A binder for this site on a Pseudomonas response regulator has to cover nonpolar side chains that lie among acidic ones, across helices and adjoining loops. Covering hydrocarbon is generally favorable, but taking water from a carboxylate is costly unless a polar partner replaces it. All structures and binding effects described here come from computation, and none has been measured in a laboratory.

Target sequence: MNRVVIAEDEGLLVEMLTELFAEEGFVVTAFGTADEAWRHLKAQQSPPDLLFTDVKMPGRMDGLELADAFSALWPAIPVVISSGHVHSAEHPHSQTSFLAKPWSFDALSKVCRNVRASTS

Starting binder, a 66-residue minibinder: MERYRDFDKDDSFMEDMFEAILELLRRRKGMSGDEGMIYRRIILNIFRELRRGYREARRREERRAQ

Two binder helices meet the site. The first lies against target L12, L13 and M16 and the loop bearing K101 and P102. The second runs past target E15, E19 and E23 toward F105 and D106. Each mutant is made from the baseline, the best design so far, and compared with it.

## Mutant 1: position 14

M14→L, in the binder's first helix, is predicted to disfavor binding. The methionine only grazes target F105, yet with leucine the model finds no reliable placement for the binder. So light a contact does not explain the loss, and methionine stays.

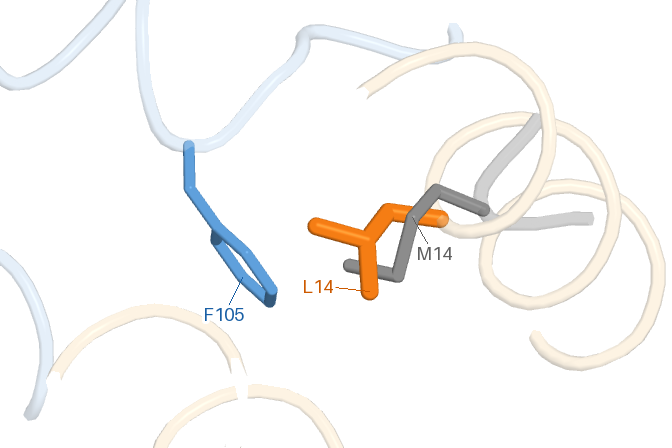
M14→L beside target F105, with the old side chain gray, the new one orange and target residues blue, as in all the close-ups. Only one of the repeated predictions is pictured each time, with dashes for its possible hydrogen bonds; only those that persist from model to model count as bonds in the text.

## Mutant 2: positions 15, 18 and 22

Given E15→N + F18→L + L22→F, predicted binding rises. Binder F22 keeps the leucine's contacts with target K101 and P102 and also reaches L13 and W103. The smaller L18 stays on target F105 but trades P102 for S104, which N15 brushes. Farther along, binder R58 pairs with target E24.

Moving the aromatic ring along the first helix may fit the target loop better, although no replacement can be credited alone. All three enter the baseline.

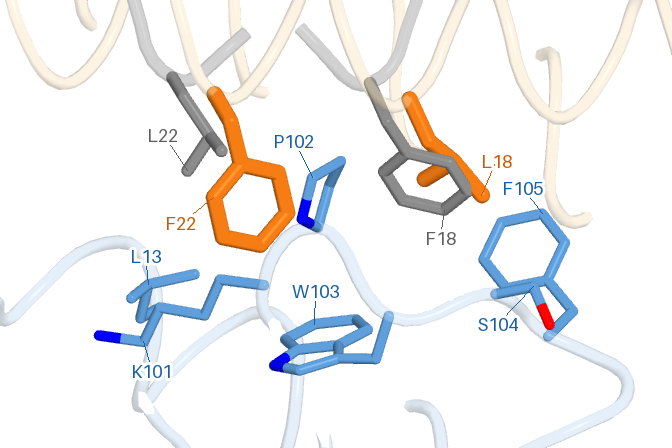
L22→F and F18→L against target L13 and the stretch from K101 to F105.

## Mutant 3: position 51

Computationally, the binder carrying R51→K compares favorably with the baseline. Both residues bridge from the second helix to target E19 and E23 and touch L20, but lysine also rests against F105. Binder D11 no longer sits close to the like-charged target D106.

Lysine's slimmer tip plausibly lets its hydrocarbon stem settle on the nonpolar patch while its charge still serves the glutamates. K51 is carried forward.

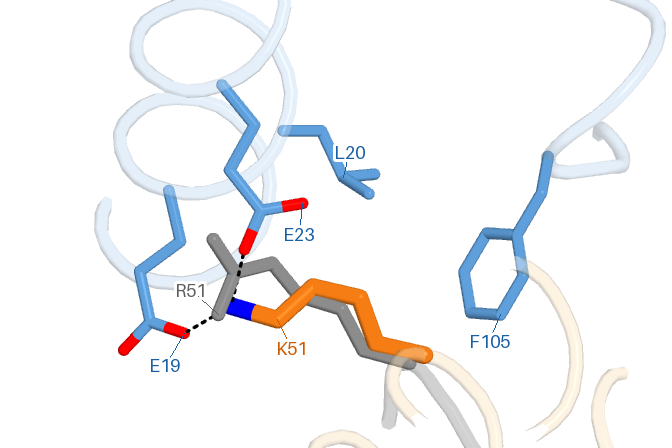
R51→K among target E19, L20, E23 and F105.

## Mutant 4: positions 21, 25 and 54

I21→L + L25→P + Y54→F strongly disfavors binding in the prediction. Binder position 21 still touches target M16, but P25 and R28 both lose target L12. F54, lacking tyrosine's hydroxyl, gives up the hydrogen bond to target D106.

Proline has no backbone amide hydrogen and tends to distort helices, so it is a likely cause, though the lost hydrogen bond may contribute. The baseline stands.

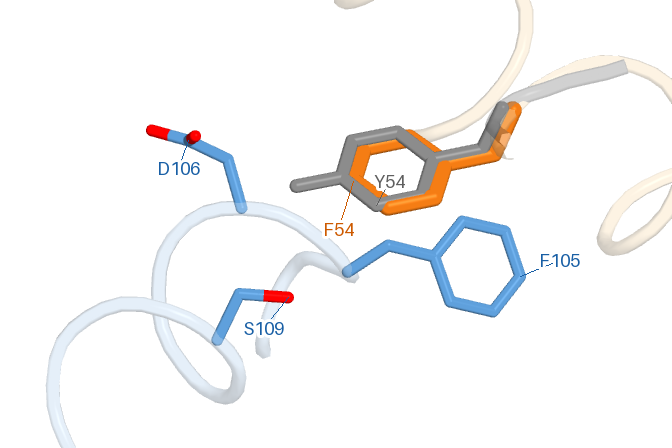
Y54→F near target F105, D106 and S109.

## Mutant 5: positions 18, 25 and 55

With L18→F + L25→Q + R55→K, predicted binding drops sharply. Binder F18 exchanges target S104 for P102, Q25 hydrogen-bonds to target E10, and new salt bridges join binder K55 to target E23 and binder R28 to E10.

The added polar contacts do not account for a loss. Glutamine may be a poor cover for target L12, or rings at both 18 and 22 may crowd the binder. The mutant is discarded.

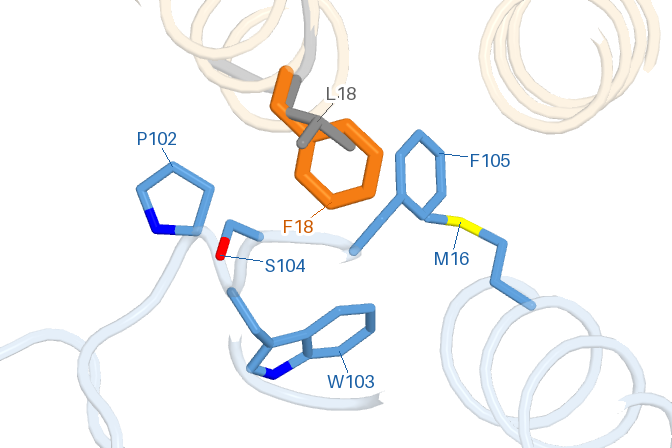
L18→F beside target M16, P102, W103, S104 and F105.

## Mutant 6: positions 25, 27 and 54

The binder carrying L25→V + R27→V + Y54→W is computed to bind better than the baseline. W54 preserves the contact with target F105 and the hydrogen bond to D106, and extends to S109. V25 still meets target E10 and L12, while position 27 has no lasting partner before or after. Binder L18 gains target P102, and binder L44 gains M16.

An indole offers a broad face and a hydrogen-bond donor, which suits a phenylalanine next to an aspartate, but its share of the gain is unknown. This mutant becomes the baseline.

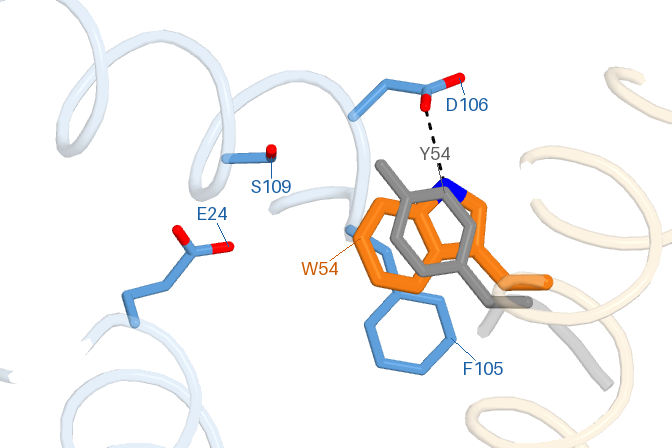
Y54→W with target E24, F105, D106 and S109.

## Mutant 7: positions 14, 29 and 40

M14→A + K29→M + R40→Y is predicted to weigh heavily against binding. Binder A14 still touches target F105, but M29 nearly lets go of target E10. Y40 stays on target L12 and substitutes a hydrogen bond for arginine's salt bridge to E15.

Removing positive charges beside an acidic surface probably costs more than is recovered by new hydrogen bonds from binder N15 to target D106 and the F105 backbone. None of these replacements is kept.

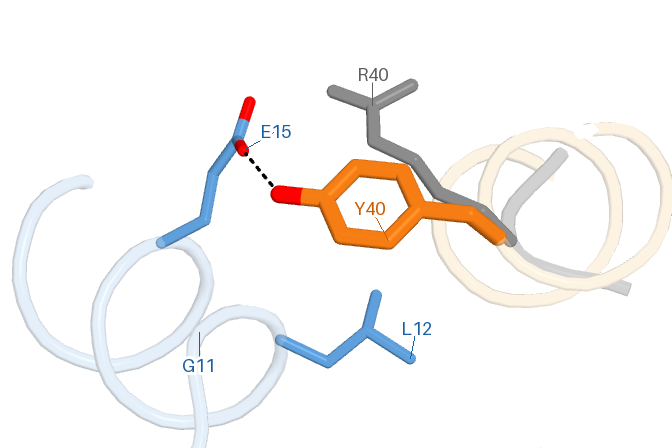
R40→Y beside target G11, L12 and E15.

## Mutant 8: position 29

Given K29→M alone, predicted binding falls. The binder's lysine lies against target E10, whereas methionine makes only a glancing contact. Methionine is similar in length but uncharged, so attraction to the glutamate probably matters even without a defined salt bridge. The loss is smaller than in mutant 7, suggesting that the other replacements there add to the harm. K29 remains.

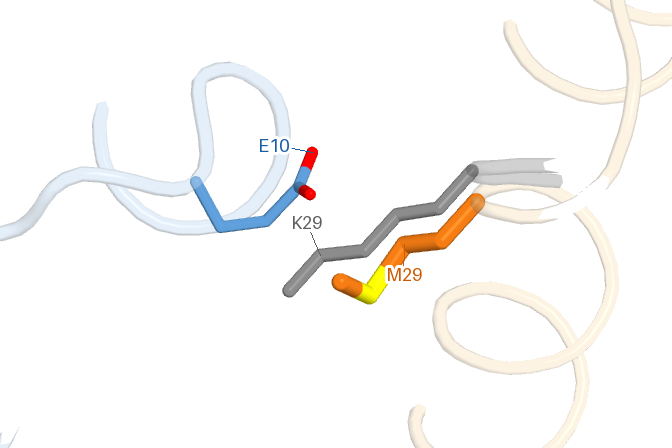
K29→M next to target E10.

## Mutant 9: positions 9, 25 and 54

In the calculation, the binder with K9→A + V25→I + W54→Y binds comparably to the baseline. Position 9 stays clear of the target. I25 adds target L13, while Y54 gives up S109 but still hydrogen-bonds to D106. Small gains and losses may cancel, or either residue may serve at each position. The baseline is retained.

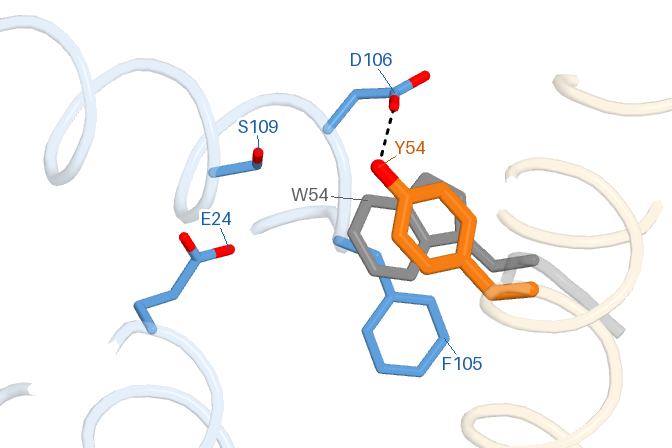
W54→Y with target E24, F105, D106 and S109.

## Mutant 10: positions 18, 40 and 48

L18→E + R40→M + R48→L greatly disfavors predicted binding, and no dependable complex emerges. In the baseline, binder L18 nestles against target P102, S104 and F105, while R40 and R48 pair with target E15 and E19. The mutant puts a carboxylate at a largely nonpolar contact and removes those charge partners. Either could be damaging, and it is set aside.

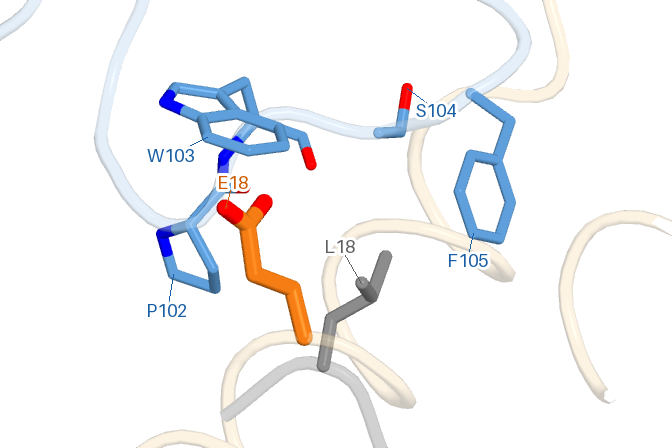
L18→E near target P102, W103, S104 and F105, with the mutant laid onto the earlier design's pose.

## Mutant 11: positions 40, 47 and 48

With R40→I + F47→L + R48→L, predicted binding falls steeply, and the binder's placement becomes uncertain. The same arginines are lost, along with the ring that spans target M16, L20 and F105. Leucine may underfill that space, but the missing charges could also explain the result. The baseline holds.

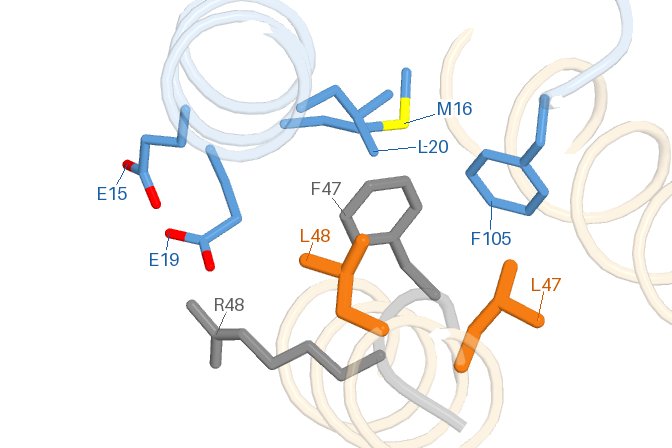
F47→L and R48→L facing target E15, M16, E19, L20 and F105.

## Mutant 12: position 2

Computationally, the binder carrying E2→T is on a par with the baseline. Neither side chain, near the binder's amino terminus, makes sustained contact with the target, which probably explains the indifference. E2 is kept.

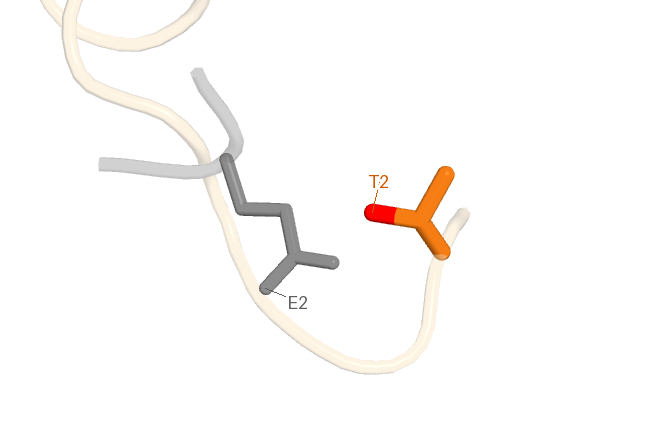
E2→T, with the old binder laid onto the new pose and no target residue close enough to draw.

## Mutant 13: position 48

R48→D, in the binder's second helix, is expected to disfavor binding. Arginine forms a salt bridge with target E19, whereas aspartate finds no stable partner, and binder L44 loses target E15 and M16. A short, negative side chain is presumably both unable to reach the glutamate and repelled by it. Arginine stays.

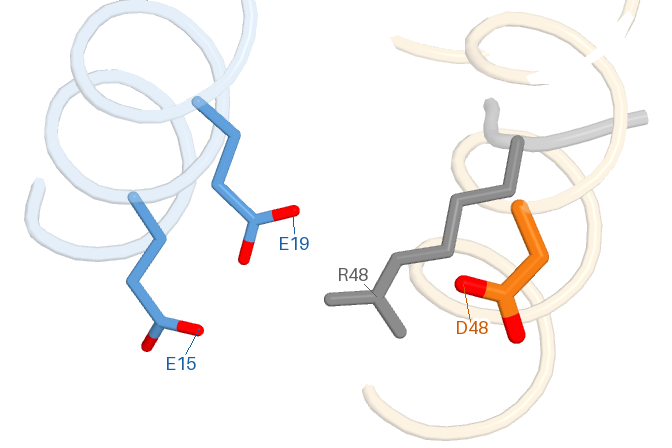
R48→D opposite target E15 and E19.

## Mutant 14: positions 29, 44 and 47

Given K29→N + L44→Y + F47→V, predicted binding drops markedly, leaving no trustworthy model of the complex. The binder loses its lysine beside target E10, takes on bulk over L12, E15 and M16, and shrinks the side chain covering M16, L20 and F105. Valine probably cannot fill the ring's place, though the effects are not separable. The mutant is dropped.

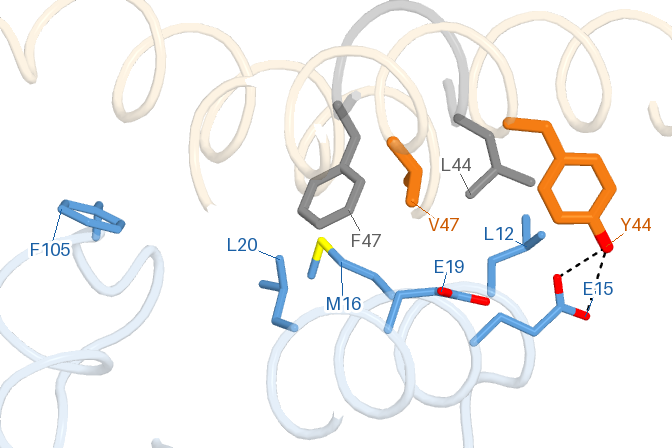
F47→V and L44→Y across target L12, E15, M16, E19, L20 and F105.

## Mutant 15: positions 21, 40 and 54

The binder carrying I21→F + R40→Y + W54→Y compares unfavorably with the baseline in the prediction. F21 remains on target M16. Y40 hydrogen-bonds to the backbone of target G11 in place of the E15 salt bridge, and Y54 no longer holds the target. Because Y54 keeps its contacts in mutant 9, the other replacements may be shifting the binder. The baseline is unchanged.

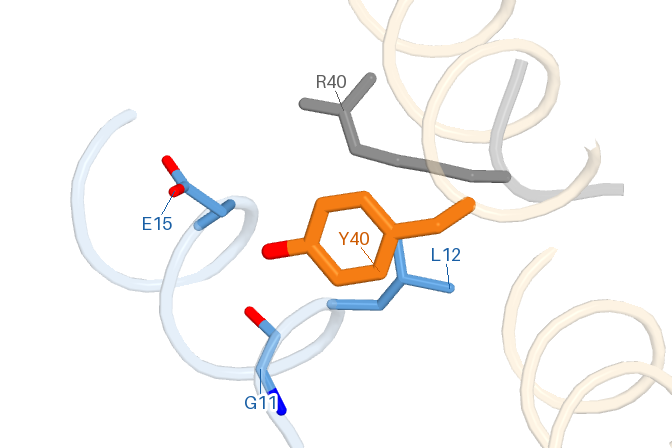
R40→Y near target G11, L12 and E15.

## Mutant 16: positions 8, 22 and 54

D8→R + F22→W + W54→Y is predicted to disfavor binding. Position 8 has no regular target partner, W22 touches target L13, K101, P102 and W103 just as phenylalanine does, and Y54 loses S109. The larger ring at 22 may fit less comfortably, but the contacts do not settle the cause. Nothing is carried forward.

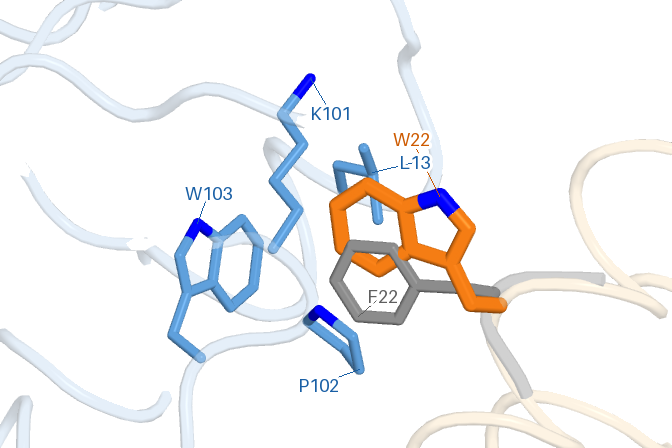
F22→W against target L13, K101, P102 and W103.

## Mutant 17: position 21

Given I21→L, predicted binding stays level. Both isomers rest on target M16, so their branching seems to matter little here. This points to the proline or the lost hydroxyl as the trouble in mutant 4. I21 remains.

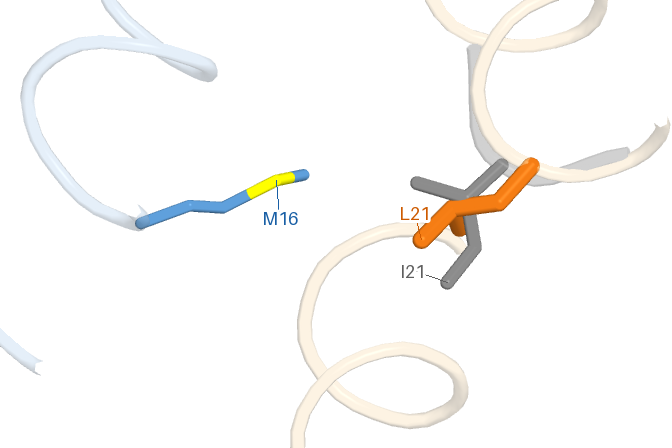
I21→L against target M16.

## Mutant 18: positions 19, 22 and 44

Computationally, the binder with E19→A + F22→L + L44→Y binds about as well as the baseline. A19 still touches target P102, and L22 keeps target L13, P102 and W103 while releasing K101. Y44 leaves target M16 but hydrogen-bonds to E15, and binder F47 loses target F105.

These changes may offset one another. Tyrosine's acceptance here suggests that mutant 14 suffers more from its replacements at 29 and 47. The baseline stays.

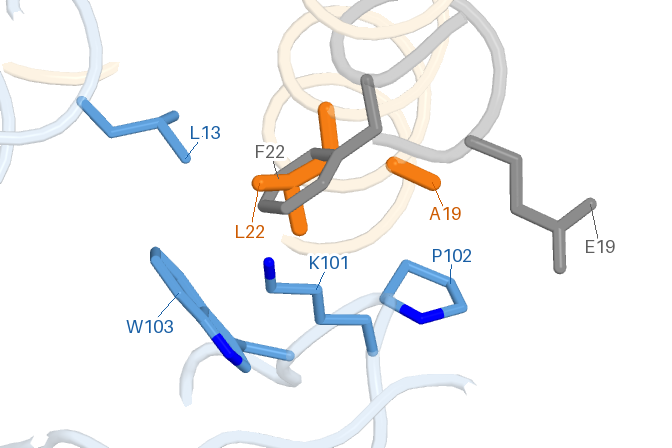
F22→L and E19→A beside target L13, K101, P102 and W103.

## The resulting design and its site

The best design is mutant 6, which carries E15→N + F18→L + L22→F + L25→V + R27→V + R51→K + Y54→W relative to the start. Its interface is modelled with confidence, and it is predicted to bind far better than the starting binder.

Final sequence: MERYRDFDKDDSFMNDMLEAIFELVRVRKGMSGDEGMIYRRIILNIFRELKRGWREARRREERRAQ

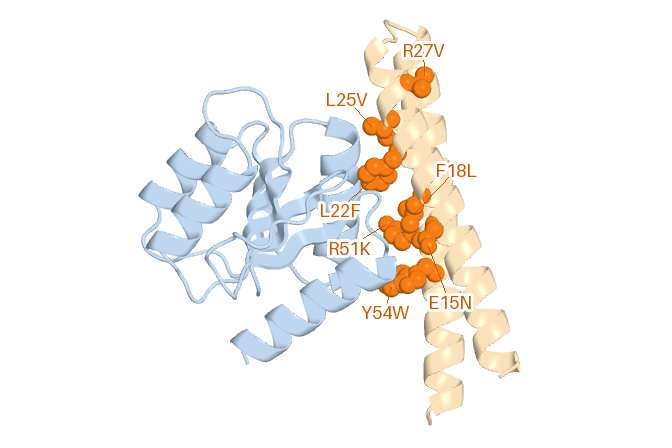
The whole final complex, with the target pale blue, the binder pale orange and side chains that differ from the start as orange spheres.

The predictions favor a nonpolar core bordered by positive charge. On the binder's first helix, L18 and F22 cover the target loop around P102, isoleucine or leucine at 21 meets M16, and an aliphatic residue at 25 meets L12. Methionine is preferred to leucine at 14. On the second helix, F47 spans target M16, L20 and F105, and an aromatic hydrogen-bond donor at 54 serves both F105 and D106.

Along the border, binder K29 faces target E10, R40 pairs with E15, R48 with E19, and K51 with E19 and E23. Single replacements support lysine over methionine at 29, arginine over aspartate at 48, and lysine over arginine at 51.

The predictions argue against removing or reversing these charges. On the less direct evidence of combined replacements, they also discourage losing R40, shrinking F47, introducing an acid at 18, and placing proline or glutamine at 25.